Mutating an antibody Fv against a bacterial dehydratase

The target is a bacterial 3-hydroxyacyl-ACP dehydratase: MSLVNKQITDLVKNNLEYHDKTLCTKIKFDKSFVGFSGHFPDNPVLPGVIMIKVMTVMYELFKEKKYRLAQIKQAKFIEPILNDAIVNFFITINSENDNIILQGKILKSEKIVSKISLVLQEKLL

The starting antibody, numbered sequentially along each chain, is: VH: QVQLQQSGAELVRPGASVTLSCKASGYTDTSYSIHWVKQTPVHGLEWIGTIEPIIDTIAYNQKFKGKAILTAGKSSSTAYMELRSLTSEDSAVYYCTGQASPLVYWGQGTLVTVSA VL: DVVMTQTPLSLPVSLGDQASISCRSSQSVYKKVLGSLLHWYLQKPGQSPNLLIYKASNRFSGVPDRFSGSGSGTDFTLKISRVEAEDLGVYFCSQSLHSPRTFGGGTKLEIK

A model of the two together, with the target as the first chain:
């Protein structure tokens, strides 16, 4: 497991909650998080691929199974997420045939800062 | 101190519709979900569904899909539940509740009586 | 739907007695990352339900330490070490892991 994947898994576990087809977690990404890009060294910006990985890890921990990303149906990055921001991830879970649909809304200070929709499929062993 | 204040008792005829309201106050974190729960002597407590206005998420117990319609007014901090095509089986006390995975806050309940 | 079965349905007690209420779920309500999503509520006469215990064993804020919850998987117990008059009412267990969330049928704690 890569260092970034291990850090994401640990961060997600700390506050993972579930209610009524919605998973949520609260994460603070400090400057030590290895997933920050190097393009803004004084004010690191959380990459969109990290948000997608967080959503996937949330679902994998909940199901205790591994999934592959089959499709990104939507990815809107409305406002950048900087280091030390406290970020709430909400994913609503639906299934359609053998596809898992994750509808993600990422919040900072109760404002939606990203919307991401993913299609996942279970990995075969 | 979070409080959920529900609308008053309703006496309605079969076939009509009714809308119940639930006003939330006292939240210091404004991220909230409102759930609706039906209580009858025969079936006990039954979860109807939830609405999370900030993330625009609604989920229903399949048993109540089509019977109940959940909406919310974000600026008024009020959730609504419309019950459609009322029958005597819809006579119950209805609670609104909040927040997430345990239901922490409960309104006082609204009695709905469906009578010919 | 996950069925929540409570026993007993009625529990007559004298004040000061120990009381024990059982809740059994038709499926496990446990996830490794979430714990046991099993909660206990008390509905006092003429009132709405109130949260007592969440995630099997955690007392909600303001709940006296005479209340304790235990159990795992499918079998859960609520205990009251010394029943007081304010403890009388109907106790419900509930699971929130499986959609739809469901409740037990209730246990009425009442004076003999």
């Amino acid at each position: 497991m890569s260092l970034v994947n291990k850090q994401i898994t640990d961060l997600v576990k700390n506050n993972l909650e579930y209610h009524d087809k919605t998973l949520c977690t609260k994460i603070k990404f400090d400057k030590s998080f290895v997933g920050f890009s190097g393009h803004f060294p004084d004010n690191p910006v959380l990459p969109g691929v990290i948000m997608i990985k967080v959503m996937t890890v949330m679902y994998e921990l909940f199901k205790e199974k591994k999934y592959r990303l089959a499709q990104i149906k939507q990815a809107k990055f409305i406002e950048p997420i900087l280091n030390d921001a406290i970020v709430n991830f909400f994913i609503t879970i639906n299934s359609e045939n053998d596809n898992i649909i994750l509808q993600g809304k990422i919040l900072k200070s109760e404002k939606i800062v990203s919307k991401i929709s993913l299609v996942l499929q279970e990995k075969l062993l | 101190q979070v409080q959920l204040q529900q609308s008053g008792a309703e006496l309605v005829r079969p076939g009509a519709s009714v809308t119940l309201s639930c006003k939330a106050s006292g939240y210091t974190d404004t991220s909230y979900s409102i759930h609706w729960v039906k209580q009858t002597p025969v079936h006990g407590l039954e979860w109807i569904g939830t609405i999370e206005p900030i993330i625009d998420t609604i989920a229903y117990n399949q048993k109540f899909k089509g019977k109940a319609i959940l909406t919310a007014g974000k600026s008024s901090s009020t959730a609504y539940m419309e019950l459609r095509s009322l029958t005597s089986e819809d006579s119950a006390v209805y609670y609104c509740t909040g927040q997430a995975s345990p239901l922490v806050y409960w309104g006082q309940g609204t009695l709905v009586t469906v009578s010919a | 739907d996950v069925v929540m079965t409570q026993t007993p349905l009625s529990l007559p007690v004298s004040l000061g007695d120990q009381a024990s209420i059982s809740c059994r779920s038709s499926q496990s309500v446990y996830k490794k990352v979430l714990g046991s999503l099993l909660h206990w509520y008390l509905q006092k006469p003429g009132q709405s339900p109130n949260l007592l215990i969440y995630k099997a064993s955690n007392r909600f804020s303001g709940v006296p330490d005479r209340f304790s919850g235990s159990g795992s998987g499918t079998d859960f117990t609520l205990k009251i070490s010394r029943v007081e008059a304010e403890d009388l009412g109907v106790y419900f267990c509930s699971q929130s892991l499986h959609s739809p969330r469901t409740f037990g049928g209730g246990t009425k704690l009442e004076i003999k």

Every structure and outcome here reflects how a prediction model sees the interface, and none is a laboratory measurement.

1. Q: What happens with arginine in place of VH Thr30, methionine in place of VL Val33 and valine in place of VL Leu37? Val33 rests against target Lys13, Leu16 and Leu61, while Thr30 grazes target Glu110 and Leu37 grazes target Tyr18. A: Predicted binding is far weaker, and the starting design stays. The variant has no reliable placement on the target. Methionine may crowd the site that valine fills, but no mutation can be singled out.

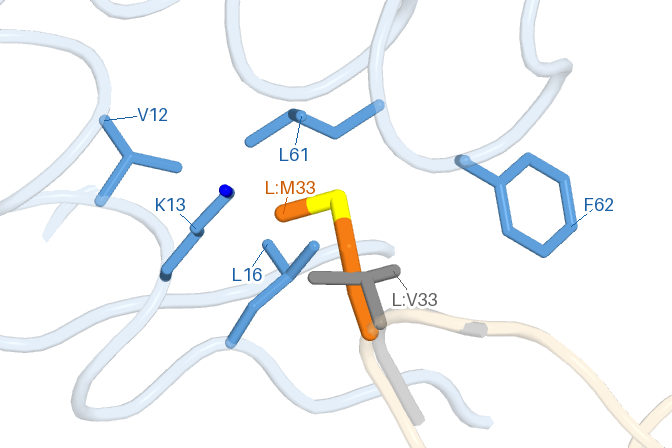
Methionine (orange) in place of VL Val33 (gray), overlaid on the earlier pose near target Lys13, Leu16 and Leu61 (blue). Here and below, any dashes link polar atoms that lie close in one sampled model; a bond that most other predictions lack is treated as absent in the text.

2. Q: VH Asp56 only brushes target Lys105. What does glutamate in place of Asp56 do? A: Predicted affinity is about the same, so aspartate stays. Glutamate also only brushes the lysine, suggesting that its extra reach adds little.

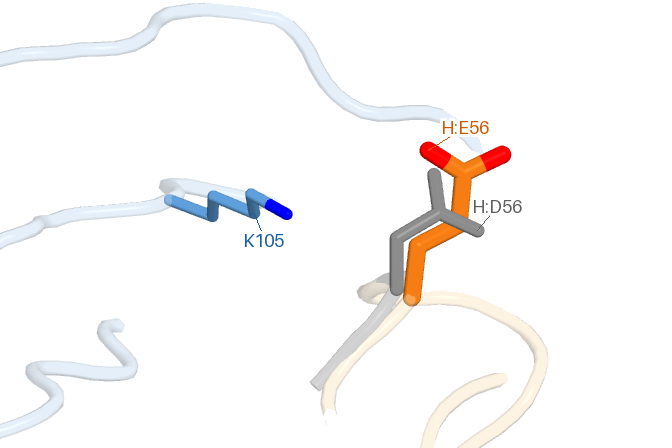
Glutamate in place of VH Asp56, with target Lys105.

3. Q: How about leucine in place of VL Lys31 and phenylalanine in place of VL Leu97? Both original residues lie against target Phe62, and Lys31 hydrogen-bonds to its backbone. A: This is a poorer predicted binder and is dropped. Both replacements touch Phe62, and Leu31 reaches target Glu64, but VL Ser99 leaves target Lys21. Leucine's side chain cannot supply the hydrogen bond, which may explain part of the loss.

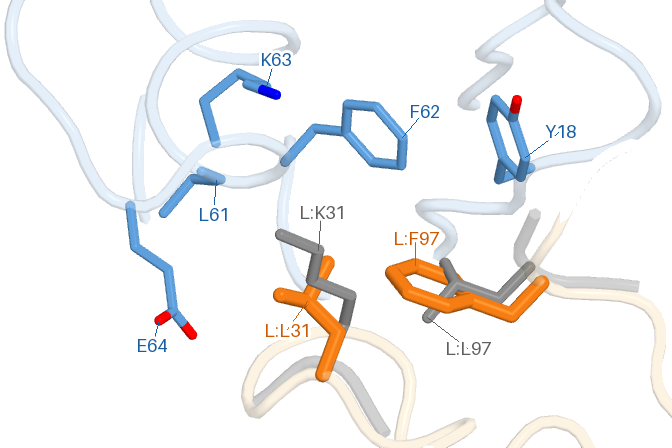
Leucine in place of VL Lys31 and phenylalanine in place of VL Leu97, with target Phe62 and Glu64.

4. Q: What follows from valine in place of VL Leu37 and threonine in place of VL Leu97? Leu37 skims target Tyr18, and Leu97 sits against target Phe62. A: Predicted affinity falls, so both leucines remain. Val37 has no lasting target contact, and Thr97 only grazes Tyr18 and Phe62. The shorter side chains probably cover these aromatic rings less well.

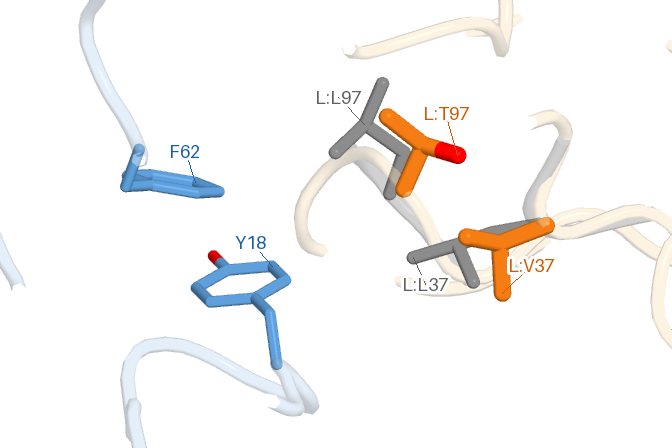
Threonine in place of VL Leu97 and valine in place of VL Leu37, with target Tyr18 and Phe62.

5. Q: What of histidine in place of VH Ser31, tryptophan in place of VH Asp56 and aspartate in place of VL Lys31? On the target, Ser31 brushes Phe90, Asp56 brushes Lys105, and Lys31 bonds to the Phe62 backbone. A: The variant is predicted to bind far more weakly and is set aside. No dependable pose emerges to explain why. Added bulk or the loss of lysine's hydrogen-bond donor could contribute.

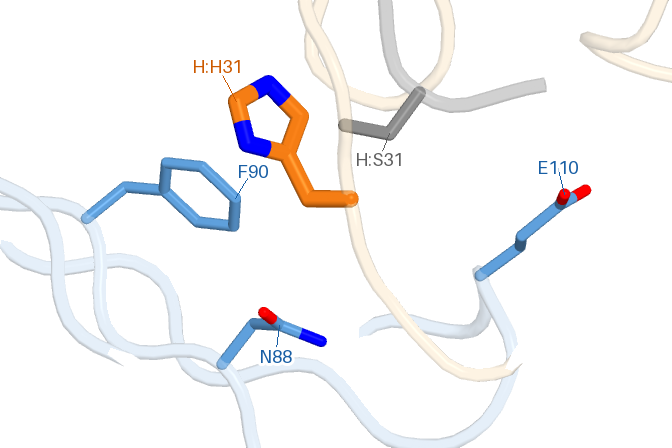
Histidine in place of VH Ser31, with target Asn88, Phe90 and Glu110.

6. Q: VH Glu52 lightly touches target His19 and Phe90, and VL Ser99 meets target Lys21. What comes of isoleucine in place of Glu52 and valine in place of Ser99? A: Predicted affinity rises, making this the best design so far. Ile52 settles against target His19 and Thr22, and Val99 against target Asp20 and Lys21. Asp20 also gains a hydrogen bond from VH Thr50 and contact with VH Ala59. Branched nonpolar side chains seem to fit this turn more snugly, though the credit belongs to the pair.

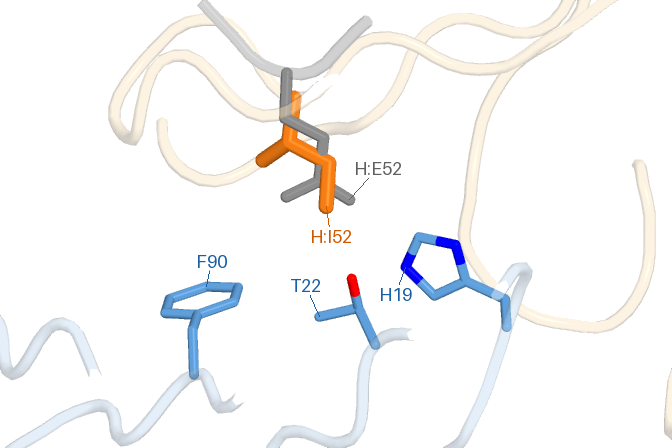
Isoleucine in place of VH Glu52, with target His19, Thr22 and Phe90.

7. Q: VH Thr30 now leans on target Glu110. How does valine in place of Thr30 fare? A: Predicted binding is essentially unchanged, and the mutation is not kept. Valine holds the same contact, probably because its shape resembles threonine's, although VH Asp29 loses its salt bridge to target Lys26.

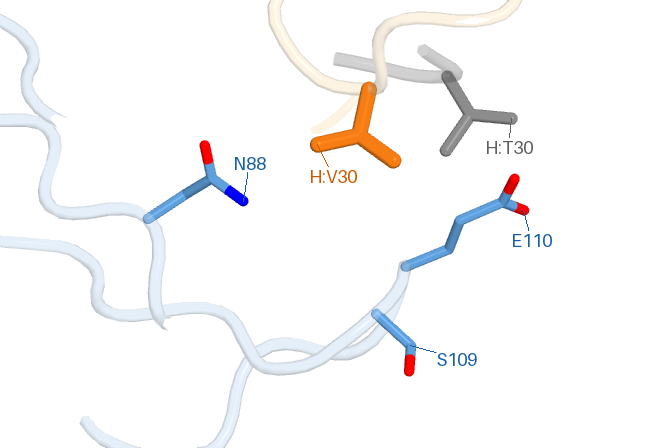
Valine in place of VH Thr30, with target Asn88, Ser109 and Glu110.

8. Q: What about leucine in place of VH Asp29 and valine in place of VH Thr50? Asp29 pairs with target Lys26, and Thr50 hydrogen-bonds to target Asp20. A: Together they are predicted to diminish binding, and neither is kept. Leu29 touches target Glu110 but forms no salt bridge. Val50 still meets Asp20, which loses its hydrogen bonds to this position and VH His35, and its contact with VH Ala59. Nonpolar contact apparently fails to replace these polar links.

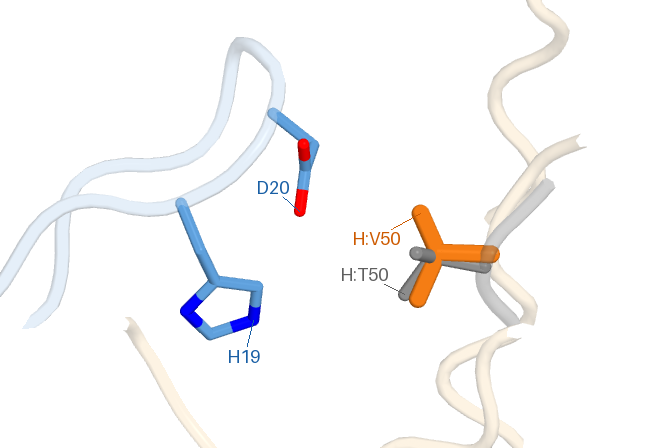
Valine in place of VH Thr50, with target His19 and Asp20.

9. Q: What if VL carries leucine in place of Lys31, glutamine in place of Leu34 and glutamate in place of Arg101? On the target, Lys31 bonds to Phe62, Leu34 nestles among Leu16, Glu17, Tyr18 and Phe62, and Arg101 forms a salt bridge with Asp20. A: Predicted affinity falls steeply, and all three are discarded. The pose is too uncertain to read contacts from. Repulsion between Glu101 and Asp20 is plausible, as is a cost for putting polar glutamine in a largely hydrophobic patch.

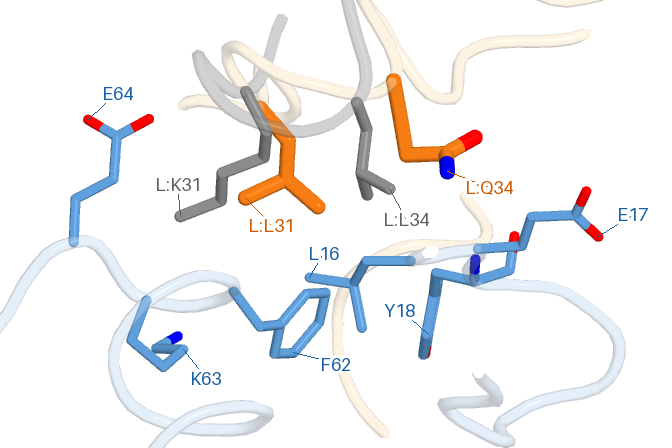
Glutamine in place of VL Leu34 and leucine in place of VL Lys31, with target Leu16, Tyr18 and Phe62.

10. Q: What results from glutamate in place of VH Thr50, phenylalanine in place of VH Ile55 and isoleucine in place of VL Leu97? Thr50 bonds to target Asp20, Ile55 lies on target Phe90, Lys105 and Leu107, and Leu97 meets target Phe62. A: This is a much poorer predicted binder and goes no further. Phe55 adds contact with target Ile112 but loses a backbone hydrogen bond to Lys105, while Ile97 adds target Tyr18. Glu50 bonds to target His19 but sits close to Asp20, which loses its bond to VH His35. Repulsion between the acids is a likely contributor.

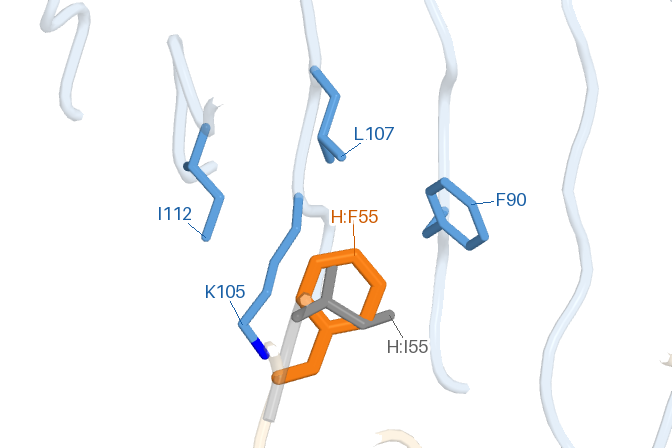
Phenylalanine in place of VH Ile55, with target Phe90, Lys105, Leu107 and Ile112.

11. Q: VH Ser101 makes only glancing contact with target Tyr18 and His19. What does lysine in place of Ser101 do? A: The variant is predicted to bind more tightly and becomes the best design so far. Lys101 lies against target Glu17, and VH Thr57 gains target Thr92, though VH Ile52 leaves His19. Lysine's length and positive charge probably suit its acidic neighbor.

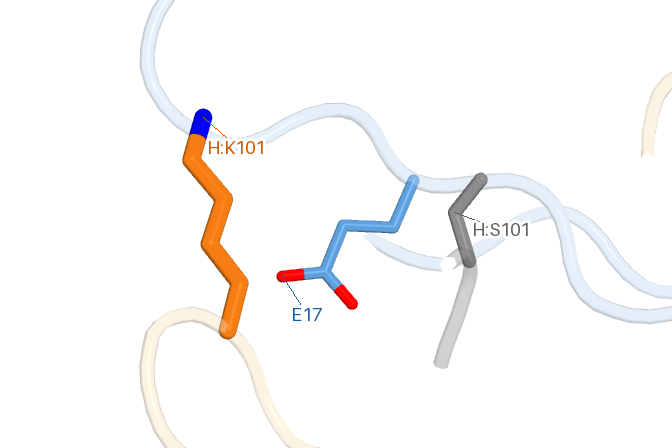
Lysine in place of VH Ser101 near target Glu17, with the earlier binder overlaid on the variant's pose.

12. Q: What if VH carries valine in place of Thr30, glutamine in place of Ala100 and isoleucine in place of Leu103? Thr30 touches target Glu110, while the others have no consistent target contact. A: Predicted binding is stronger, and all three carry forward. Val30 touches target Asn88 as well as Glu110, but Gln100 and Ile103 still lack steady partners. VH Ser31 now bonds to target Glu17 and VH Ser33 meets target His19, although VH Asp29 nears the like-charged Glu17 and VH His35 loses its bond to target Asp20. Since valine alone made no difference earlier, loop reshaping may be involved, but the contacts do not settle it.

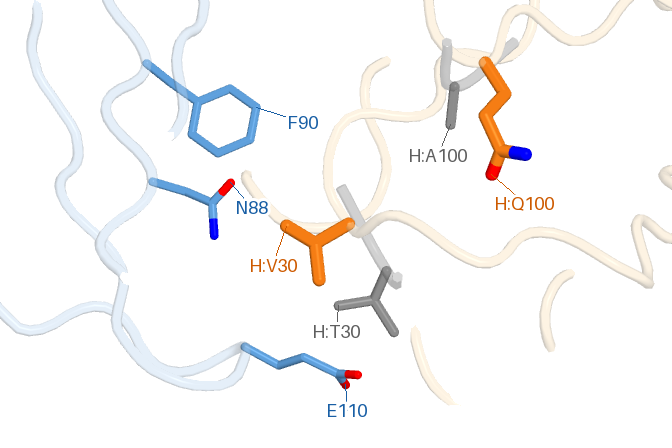
Valine in place of VH Thr30 and glutamine in place of VH Ala100, with target Asn88, Phe90 and Glu110.

13. Q: How do glutamate in place of VH Asp29 and serine in place of VH Ile52 fare? Asp29 pairs with target Lys26 near target Glu17, and Ile52 rests on target Thr22. A: Predicted affinity falls, and neither is adopted. Glu29 keeps the salt bridge and avoids Glu17, but Ser52 has no stable target contact. Despite some new contacts nearby, VH Ser33, Ile54 and Thr57 lose packing against target His19, Phe90 and Thr92, respectively. Removing isoleucine's bulk seems the likelier cause.

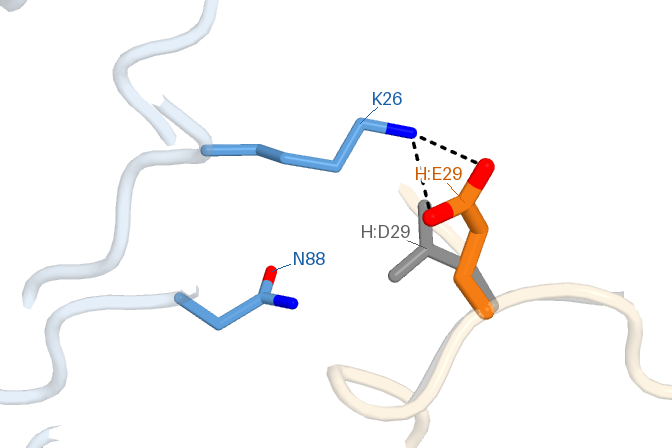
Glutamate in place of VH Asp29, with target Lys26 and Asn88.

14. Q: VH Ile55 covers target Phe90, Lys105 and Leu107, and its backbone bonds to Lys105. What about tryptophan in place of Ile55? A: The mutation is predicted to diminish binding, so isoleucine stays. Tryptophan keeps Phe90 and Lys105, reaches target Gln103 and Gly104, and hydrogen-bonds to target Thr92, but leaves Leu107. A compact fit here may matter more than a wider reach.

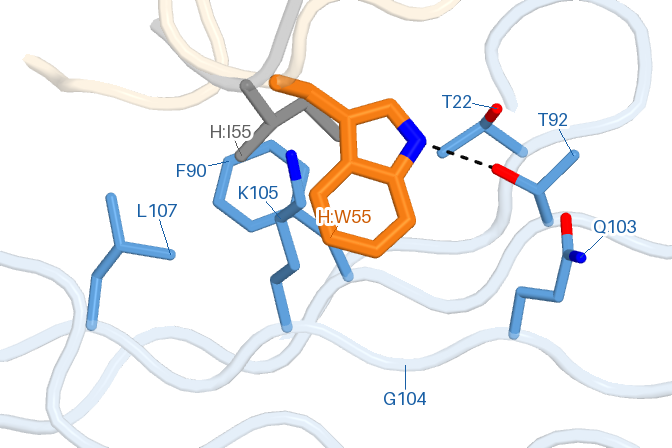
Tryptophan in place of VH Ile55, with target Phe90, Thr92, Lys105 and Leu107.

The best design overall is variant 12, a far better predicted binder than the start. It has gained VH Val30, Ile52, Gln100, Lys101 and Ile103, and VL Val99: VH: QVQLQQSGAELVRPGASVTLSCKASGYTDVSYSIHWVKQTPVHGLEWIGTIIPIIDTIAYNQKFKGKAILTAGKSSSTAYMELRSLTSEDSAVYYCTGQQKPIVYWGQGTLVTVSA VL: DVVMTQTPLSLPVSLGDQASISCRSSQSVYKKVLGSLLHWYLQKPGQSPNLLIYKASNRFSGVPDRFSGSGSGTDFTLKISRVEAEDLGVYFCSQSLHVPRTFGGGTKLEIK

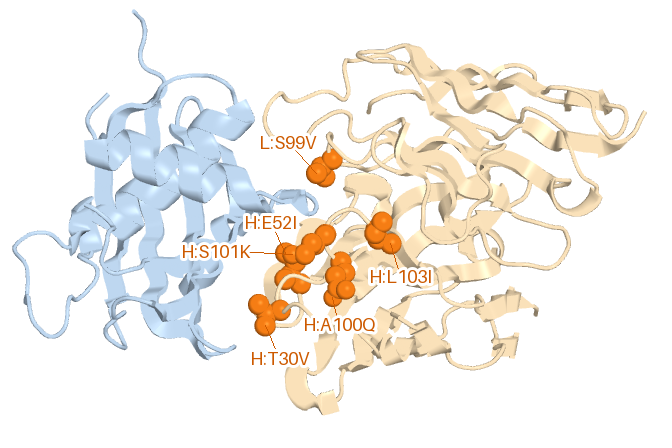
The final complex, with the target pale blue, the binder pale orange and side chains that differ from the start as orange spheres.

The predictions favor surrounding target Asp20 with a positive charge at VL Arg101, a hydroxyl at VH Thr50 and packing from VH Trp47. Branched nonpolar residues at VH 52 and VL 99, introduced together, suit the same turn. A long positive side chain at VH 101 suits target Glu17, with which it forms a salt bridge in the final design, while an acid at VH 29 pairs with target Lys26.

They also favor compact VH Ile55 on target Phe90 and Leu107, and aliphatic VL Val33, Leu34 and Leu97 on the patch around target Leu16 and Phe62, with VL Lys31 donating a hydrogen bond. They disfavor tryptophan at VH 55. On the less direct evidence of combined mutations, they also argue against placing acids beside target Asp20, shrinking VH 52 or VL 97, and trading polar links for nonpolar contact.